# Refining a minibinder against plant PDS5 homolog A

A phenylalanine stands out on one helix of the target, with nonpolar and acidic side chains nearby. The target is sister chromatid cohesion protein PDS5 homolog A from a flowering plant, possibly a single domain of it, and the binder is a 75-residue minibinder. All structures and binding effects here are computed, not measured.

Target sequence: MAQNLEQQLKEVGSKLETPHSSKDALVKLLKQAASCLSELDQSPPASTLESMQPFLNAIVKPELLKHQDRDVKLLVATCICEITRITAPEAPYSDEVLKDIFHLDCGHF

Starting binder: SPMTPYEKAAKMLKRIVRVLGSDEISKLYDLFLKNTSTTKEAIKFLKQYIKDNPGMSDELRLAIDLLLAILEKGQ

A model of the two together, with the target as the first chain:
Amino acid sequence: MAQNLEQQLKEVGSKLETPHSSKDALVKLLKQAASCLSELDQSPPASTLESMQPFLNAIVKPELLKHQDRDVKLLVATCICEITRITAPEAPYSDEVLKDIFHLDCGHF
Amino acid sequence: SPMTPYEKAAKMLKRIVRVLGSDEISKLYDLFLKNTSTTKEAIKFLKQYIKDNPGMSDELRLAIDLLLAILEKGQ
């Protein structure tokens, strides 16, 4: 069960790295990611976190954090909240990345 | 020994204070520590803080939403 979730998150992460998806394709990917994340328990094994690393890096890229579409904004925020729950208290992000997340003009997070 | 959701939230908030350093976040941290000691108390405090501070910055609101995610789903 956890390996299926990991594989789905790997696939979503890889697809988020691909240039240009339609808005509908992006929303579908983010919904899939949010669903997978919601099923993960807190403090997953190190191997699970390692396999998720491409996704964890992709979700905080500026093009997603600063995306103009309301649905995309909400889904990105949902994914980040789930990641924080899963990894707390040790977010998988440097202090620099965390600062960027909080300093975004994100009145819609 | 595993951390409680409360302990995870408190540590995350401490890190957010260090990273951001704003007076607004520091005030939340001080009040959080003074007024809470359990997961249930922390959830109640943060939800009430949102109600009492409708003009809070987006930065502060994001911090509170992240803490609530840790507390409510972490059990």
């Amino acid at each position: 069960m956890a390996q299926n979730l990991e594989q789905q998150l790997k696939e979503v992460g890889s697809k988020l790295e691909t240039p240009h998806s339609s808005k509908d394709a992006l929303v579908k990917l983010l919904k899939q990611a949010a669903s997978c994340l919601s099923e993960l328990d807190q403090s997953p094994p190190a191997s699970t976190l390692e396999s998720m690393q491409p996704f964890l890096n992709a979700i905080v890229k500026p093009e997603l954090l600063k995306h103009q579409d309301r649905d995309v904004k909400l889904l990105v925020a949902t994914c980040i909240c789930e990641i924080t729950r899963i990894t707390a208290p040790e977010a998988p992000y440097s202090d620099e990345v965390l600062k960027d997340i909080f300093h975004l003009d994100c009145g819609h997070f | 020994s595993p951390m409680t959701p409360y302990e995870k939230a408190a540590k995350m908030l401490k890190r957010i204070v260090r990273v951001l350093g704003s007076d607004e976040i520091s005030k939340l941290y001080d009040l959080f520590l003074k007024n809470t000691s359990t997961t249930k108390e922390a959830i109640k405090f943060l939800k009430q803080y949102i109600k009492d501070n409708p003009g809070m910055s987006d930065e502060l609101r994001l911090a509170i939403d992240l803490l609530l995610a840790i507390l409510e789903k972490g059990q």

The binder's first and fourth helices both meet that phenylalanine, target Phe102. Each round mutates the current lead, the best binder so far.

## Round 1

Leucine 62 to isoleucine and leucine 66 to phenylalanine alter helix 4. Both leucines touch target Phe102, with Leu62 also reaching Ile101 and Phe109, and Leu66 reaching Cys81 and Thr84.

The binder bearing both is predicted to perform like the current lead, which stays. Phe66 adds target Ile80, Ile101 and Phe109, while Ile62 trades Ile101 for Leu104. Broader contact alone need not improve a design.

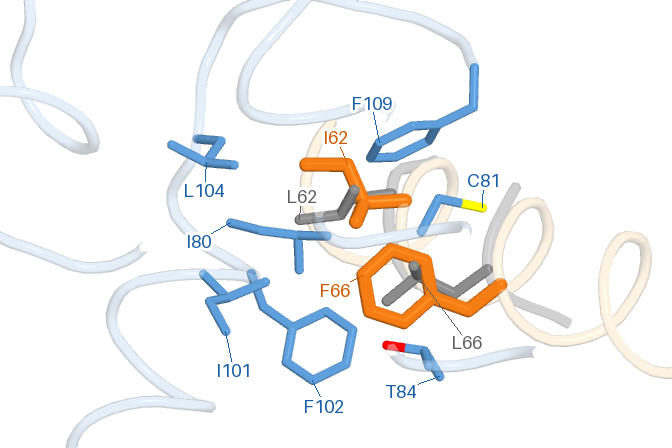
Leucine 62 to isoleucine and leucine 66 to phenylalanine appear near target Cys81 and Phe102, with old side chains gray, new ones orange and target residues blue. These views use one predicted model apiece and draw its polar contacts as dashes; some don't hold up in repeat predictions, and the text doesn't count them.

## Round 2

Aspartate 58 to glutamine removes a helix 4 charge lying near the similarly negative target Asp105.

All told, the variant is expected to bind no differently and is set aside. Gln58 only grazes target Leu104, Cys106 and Gly107, and the repulsion it relieves is probably minor.

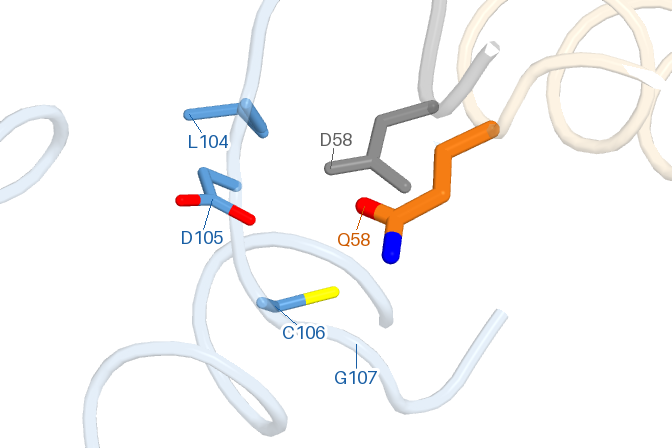
Aspartate 58 to glutamine is shown beside target Asp105 and Cys106.

## Round 3

Methionine 12 to glutamine and leucine 20 to tyrosine change helix 1. Met12 rests on target Thr84 and Pro89, and Leu20 on target Lys99, Phe102 and His103.

After these mutations, predicted binding is looser, and both are dropped. Gln12 merely brushes target Leu98, and Tyr20 loses Lys99. Lost nonpolar packing at position 12 is a plausible cause, though either mutation could be responsible.

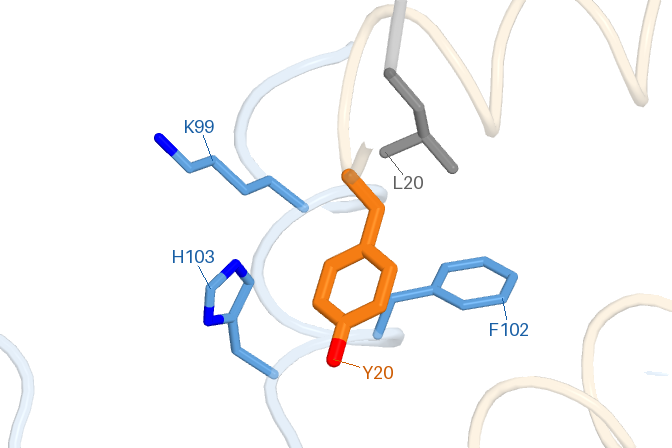
Leucine 20 to tyrosine is shown with target Lys99, Phe102 and His103.

## Round 4

Isoleucine 16 to alanine, in helix 1, and leucine 62 to valine shorten side chains that lean on target Phe102.

The binder bearing this pair matches the current lead in prediction and is not kept. Both smaller residues still reach Phe102, and binder Val19 and Ala63 join them, perhaps compensating for the lost bulk.

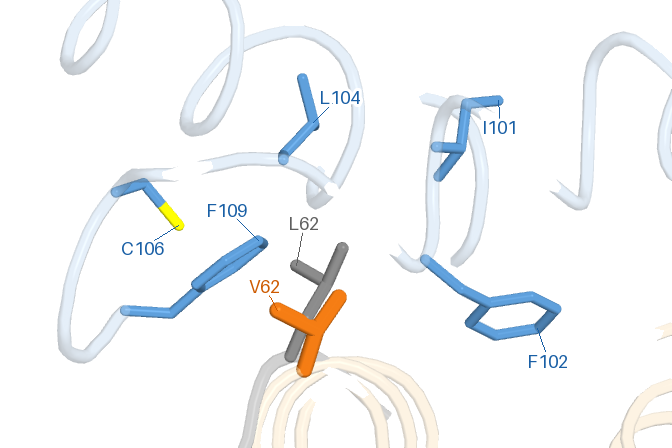
Leucine 62 to valine appears among target Ile101, Phe102 and Phe109.

## Round 5

Glutamate 59 to proline and lysine 73 to methionine both fall in helix 4. Glu59 touches target Phe102, while Lys73 forms a salt bridge with target Glu82 and lies against Arg85.

All told, the variant is modelled to bind more weakly and is discarded. Pro59 retains Phe102, and Met73 meets target Gln42 and Arg85 without the salt bridge. Either that loss or proline's backbone constraints could explain the decline.

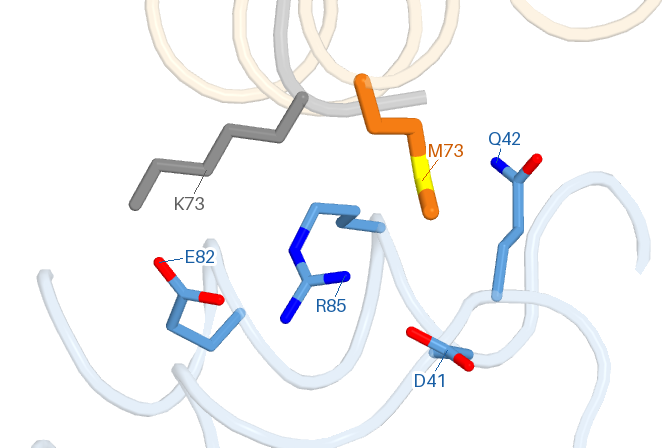
Lysine 73 to methionine is shown near target Gln42, Glu82 and Arg85.

## Round 6

Isoleucine 16 to threonine and leucine 20 to isoleucine vary helix 1 residues that contact target Phe102.

After these mutations, the binder is expected to bind as before, so the current lead stands. Ile20 loses target His103, but both new residues keep Phe102, which may be enough here.

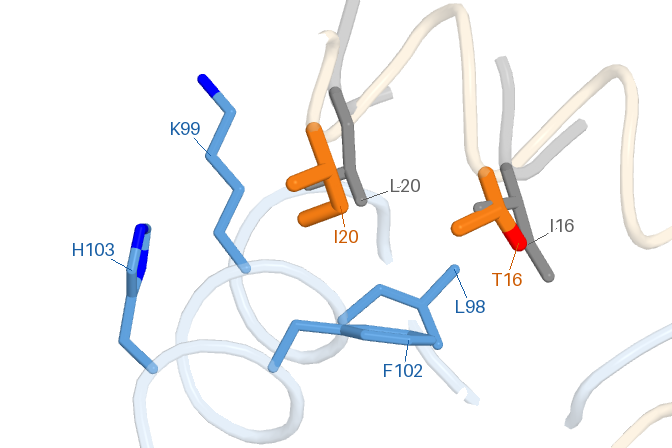
Isoleucine 16 to threonine and leucine 20 to isoleucine appear with target Lys99 and Phe102.

## Round 7

Arginine 18 to lysine changes a helix 1 residue that forms a salt bridge with target Asp95.

The binder bearing lysine is computed to perform like the current lead, which remains. Lys18 makes no lasting target contact. The bridge seems dispensable, perhaps because binder Arg15 also pairs with Asp95.

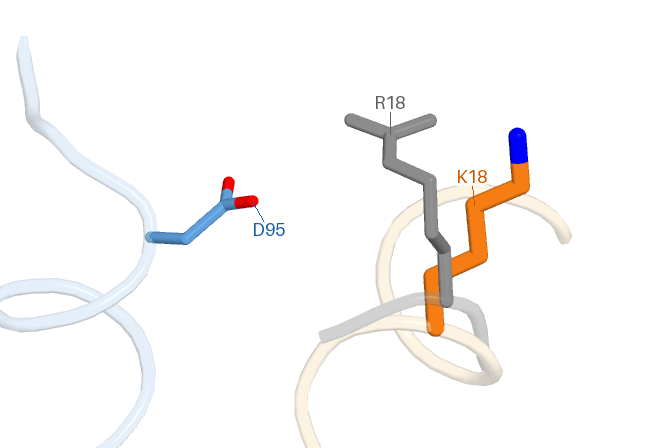
Arginine 18 to lysine is shown beside target Asp95.

## Round 8

Alanine 42 to glycine, in helix 3, accompanies leucine 66 to methionine. Ala42 has no stable target contact, while Leu66 sits against target Cys81, Thr84 and Phe102.

All told, this variant is predicted to bind more strongly and becomes the current lead. Met66 touches Thr84 and Phe102, and Gly42 stays off the interface. Flexible methionine may fit this surface better, but the effects of the two mutations cannot be separated.

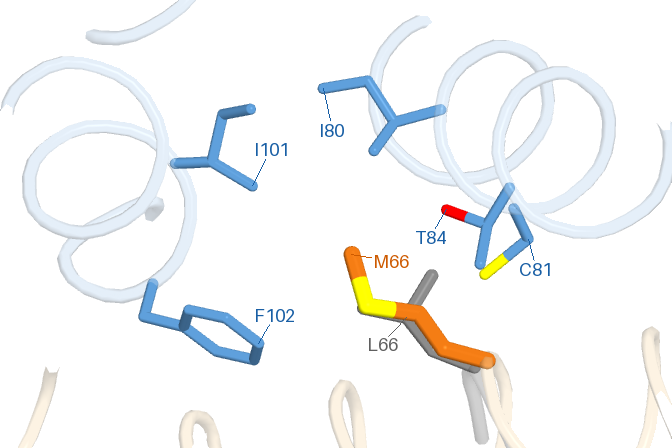
Leucine 66 to methionine appears with target Cys81, Thr84 and Phe102.

## Round 9

Arginine 18 to lysine returns on the new lead, where Arg18 still pairs with target Asp95.

After the mutation, modelled binding is about the same, and arginine stays. Lys18 only skims Asp95, again suggesting that this bridge contributes little.

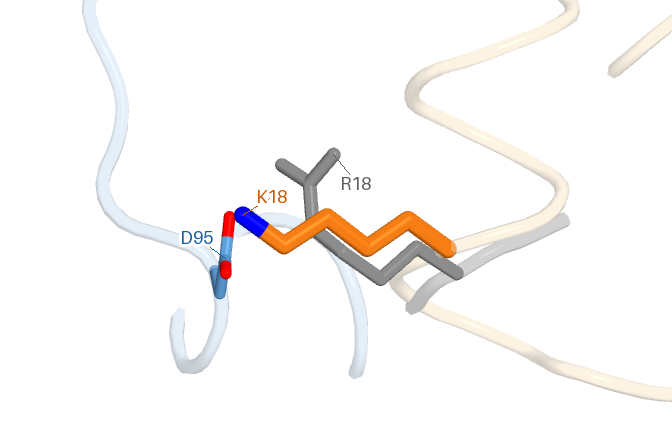
Arginine 18 to lysine is drawn with target Asp95.

## Round 10

Arginine 18 to lysine now comes with leucine 60 to alanine. Arg18 bridges to target Asp95, whereas Leu60, in helix 4, has no persistent target partner.

The binder bearing both outperforms the current lead in prediction and replaces it. Neither new residue holds a target contact. Since lysine alone is neutral, the gain probably involves Ala60, alone or in combination, but the contacts do not explain it.

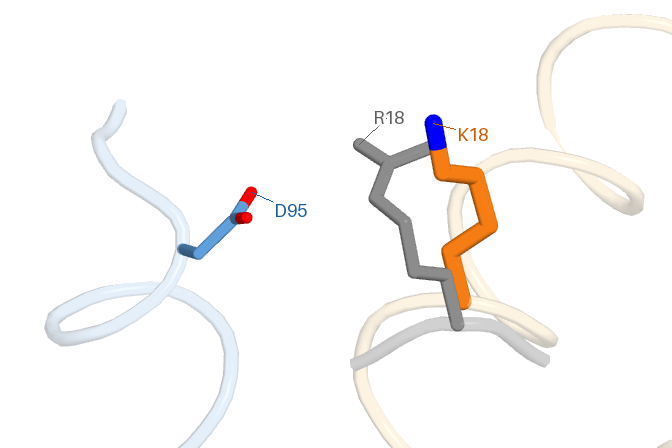
Arginine 18 to lysine appears near target Asp95.

## Round 11

Methionine 12 to isoleucine alters a helix 1 residue that now rests only on target Thr84.

All told, the variant is expected to bind more strongly and becomes the current lead. Ile12 keeps Thr84 and recovers target Pro89. Its branched, less flexible side chain may sit more steadily against the threonine methyl group and proline ring.

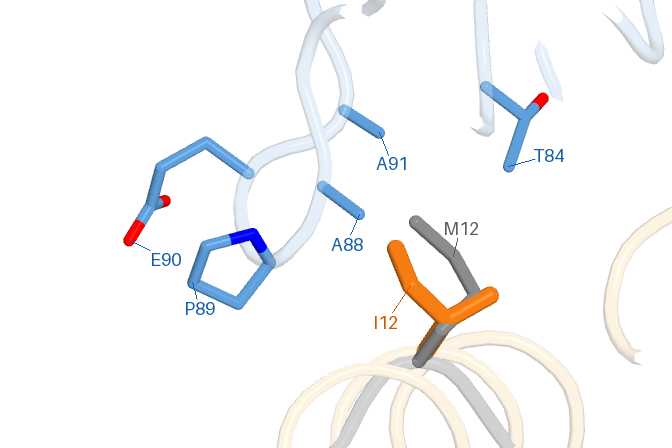
Methionine 12 to isoleucine is shown with target Thr84 and Pro89.

## Round 12

Leucine 62 to tyrosine puts an aromatic ring where leucine touches target Ile101 and Phe102.

After this mutation, the binder is predicted to bind as before, so leucine stays. Tyr62 keeps Phe102 and hydrogen bonds to the backbone of target Ala77, but loses Ile101. The gain and loss may cancel.

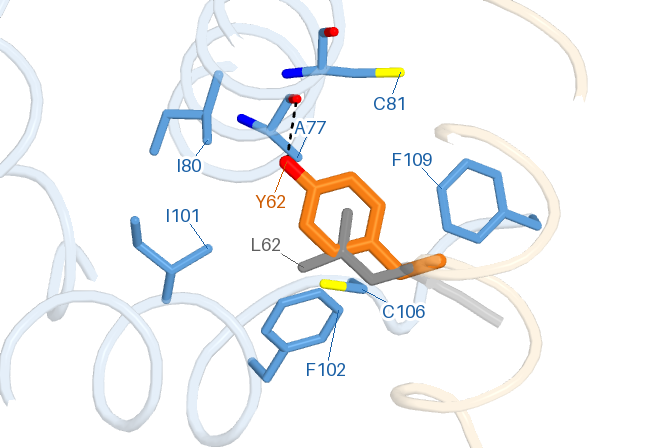
Leucine 62 to tyrosine appears among target Ala77, Ile101 and Phe102.

## Round 13

Isoleucine 12 to alanine shortens the side chain lying on target Thr84 and Pro89.

The binder bearing alanine is computed to underperform the current lead and is dropped. Ala12 scarcely reaches Pro89, and binder Met66 loses a contact it has by now made with target Cys81. Position 12 appears to need nonpolar bulk.

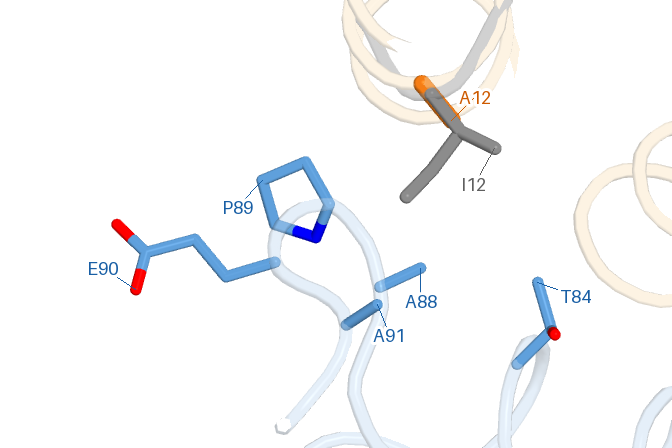
Isoleucine 12 to alanine is shown with target Thr84 and Pro89.

## Round 14

Glutamate 59 to valine replaces a charged helix 4 residue resting on target Phe102.

All told, the variant is modelled to bind more strongly and takes over as the current lead. Val59 keeps Phe102, and a nonpolar side chain probably suits that ring better than a carboxylate. Elsewhere, binder Arg15, Ala69 and Ile70 gain contacts with target Ala91, Cys81 and Arg85, respectively.

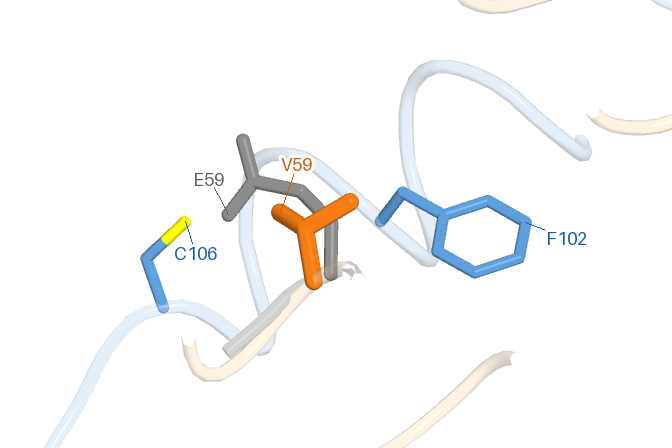
Glutamate 59 to valine appears beside target Phe102 and Cys106.

## Round 15

Leucine 62 to lysine is paired with glycine 74 to tyrosine. Leu62 touches target Phe102, and Gly74, in the binder's tail, brushes target Gln42.

After these mutations, predicted binding is far looser, and neither is kept. Lys62 hydrogen bonds to the target backbone at Phe102 and Leu104, and Tyr74 to target Gln42 and Arg85, but binder Lys11 loses its salt bridge to target Glu90. Placing a charge among nonpolar groups may cost more than the new bonds repay, although the tyrosine could also be responsible.

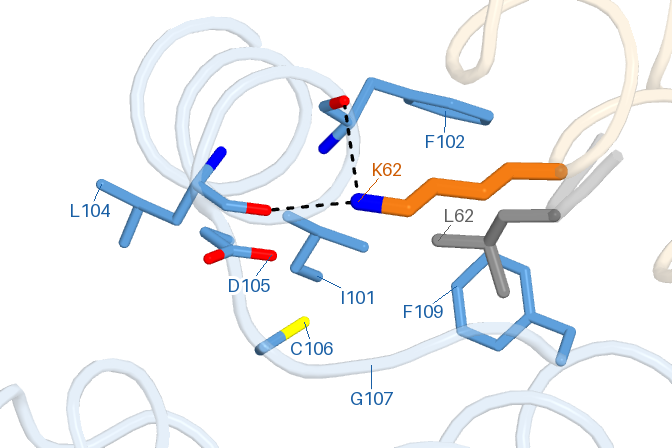
Leucine 62 to lysine is shown with target Phe102, Leu104 and Phe109.

## Round 16

Isoleucine 16 to alanine, this time alone, trims a helix 1 side chain touching target Phe102.

The binder bearing it is predicted to fall far below the current lead, so isoleucine stays. Ala16 still reaches Phe102, presumably covering less of it, while binder Arg15 loses target Ala91 and binder Ile70 trades target Arg85 for Thr84. The same mutation is tolerated alongside Val62 in round 4, so its cost seems to depend on the surrounding sequence.

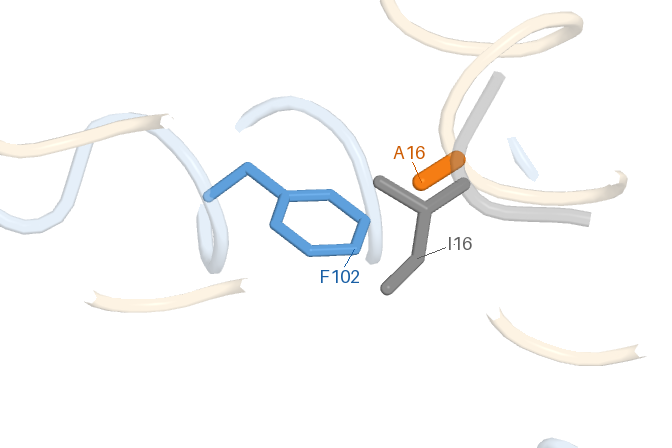
Isoleucine 16 to alanine appears beside target Phe102.

## What the target wants

The best design is the lead from round 14, carrying Ile12, Lys18, Gly42, Val59, Ala60 and Met66. It is predicted to be far better than the starting binder, with a confidently modelled interface.

Final binder: SPMTPYEKAAKILKRIVKVLGSDEISKLYDLFLKNTSTTKEGIKFLKQYIKDNPGMSDVARLAIDMLLAILEKGQ

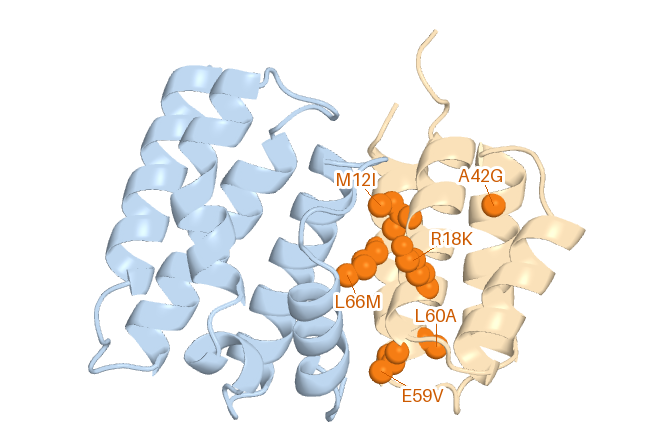
The whole final complex shows the target in pale blue and the binder in pale orange, with side chains that differ from the start as orange spheres.

The predictions favor nonpolar side chains around target Phe102, supplied by binder Ile16, Leu20, Val59, Leu62 and Met66, and a branched nonpolar residue at position 12 against target Thr84 and Pro89. Ile12 and Val59 have the clearest support, since each improves predicted binding on its own. Binder Lys11, Arg15 and Lys73 provide positive partners for target Glu90, Asp95 and Glu82, although none is tested alone, while a salt bridge from position 18 appears optional.

The predictions argue against alanine at position 12 and, in the final setting, at 16. With less certainty about which partner is responsible, they also disfavor the binder pairs Gln12 with Tyr20, Pro59 with Met73, and Lys62 with Tyr74. Overall, they favor well-fitted nonpolar packing over simply adding contacts or hydrogen bonds.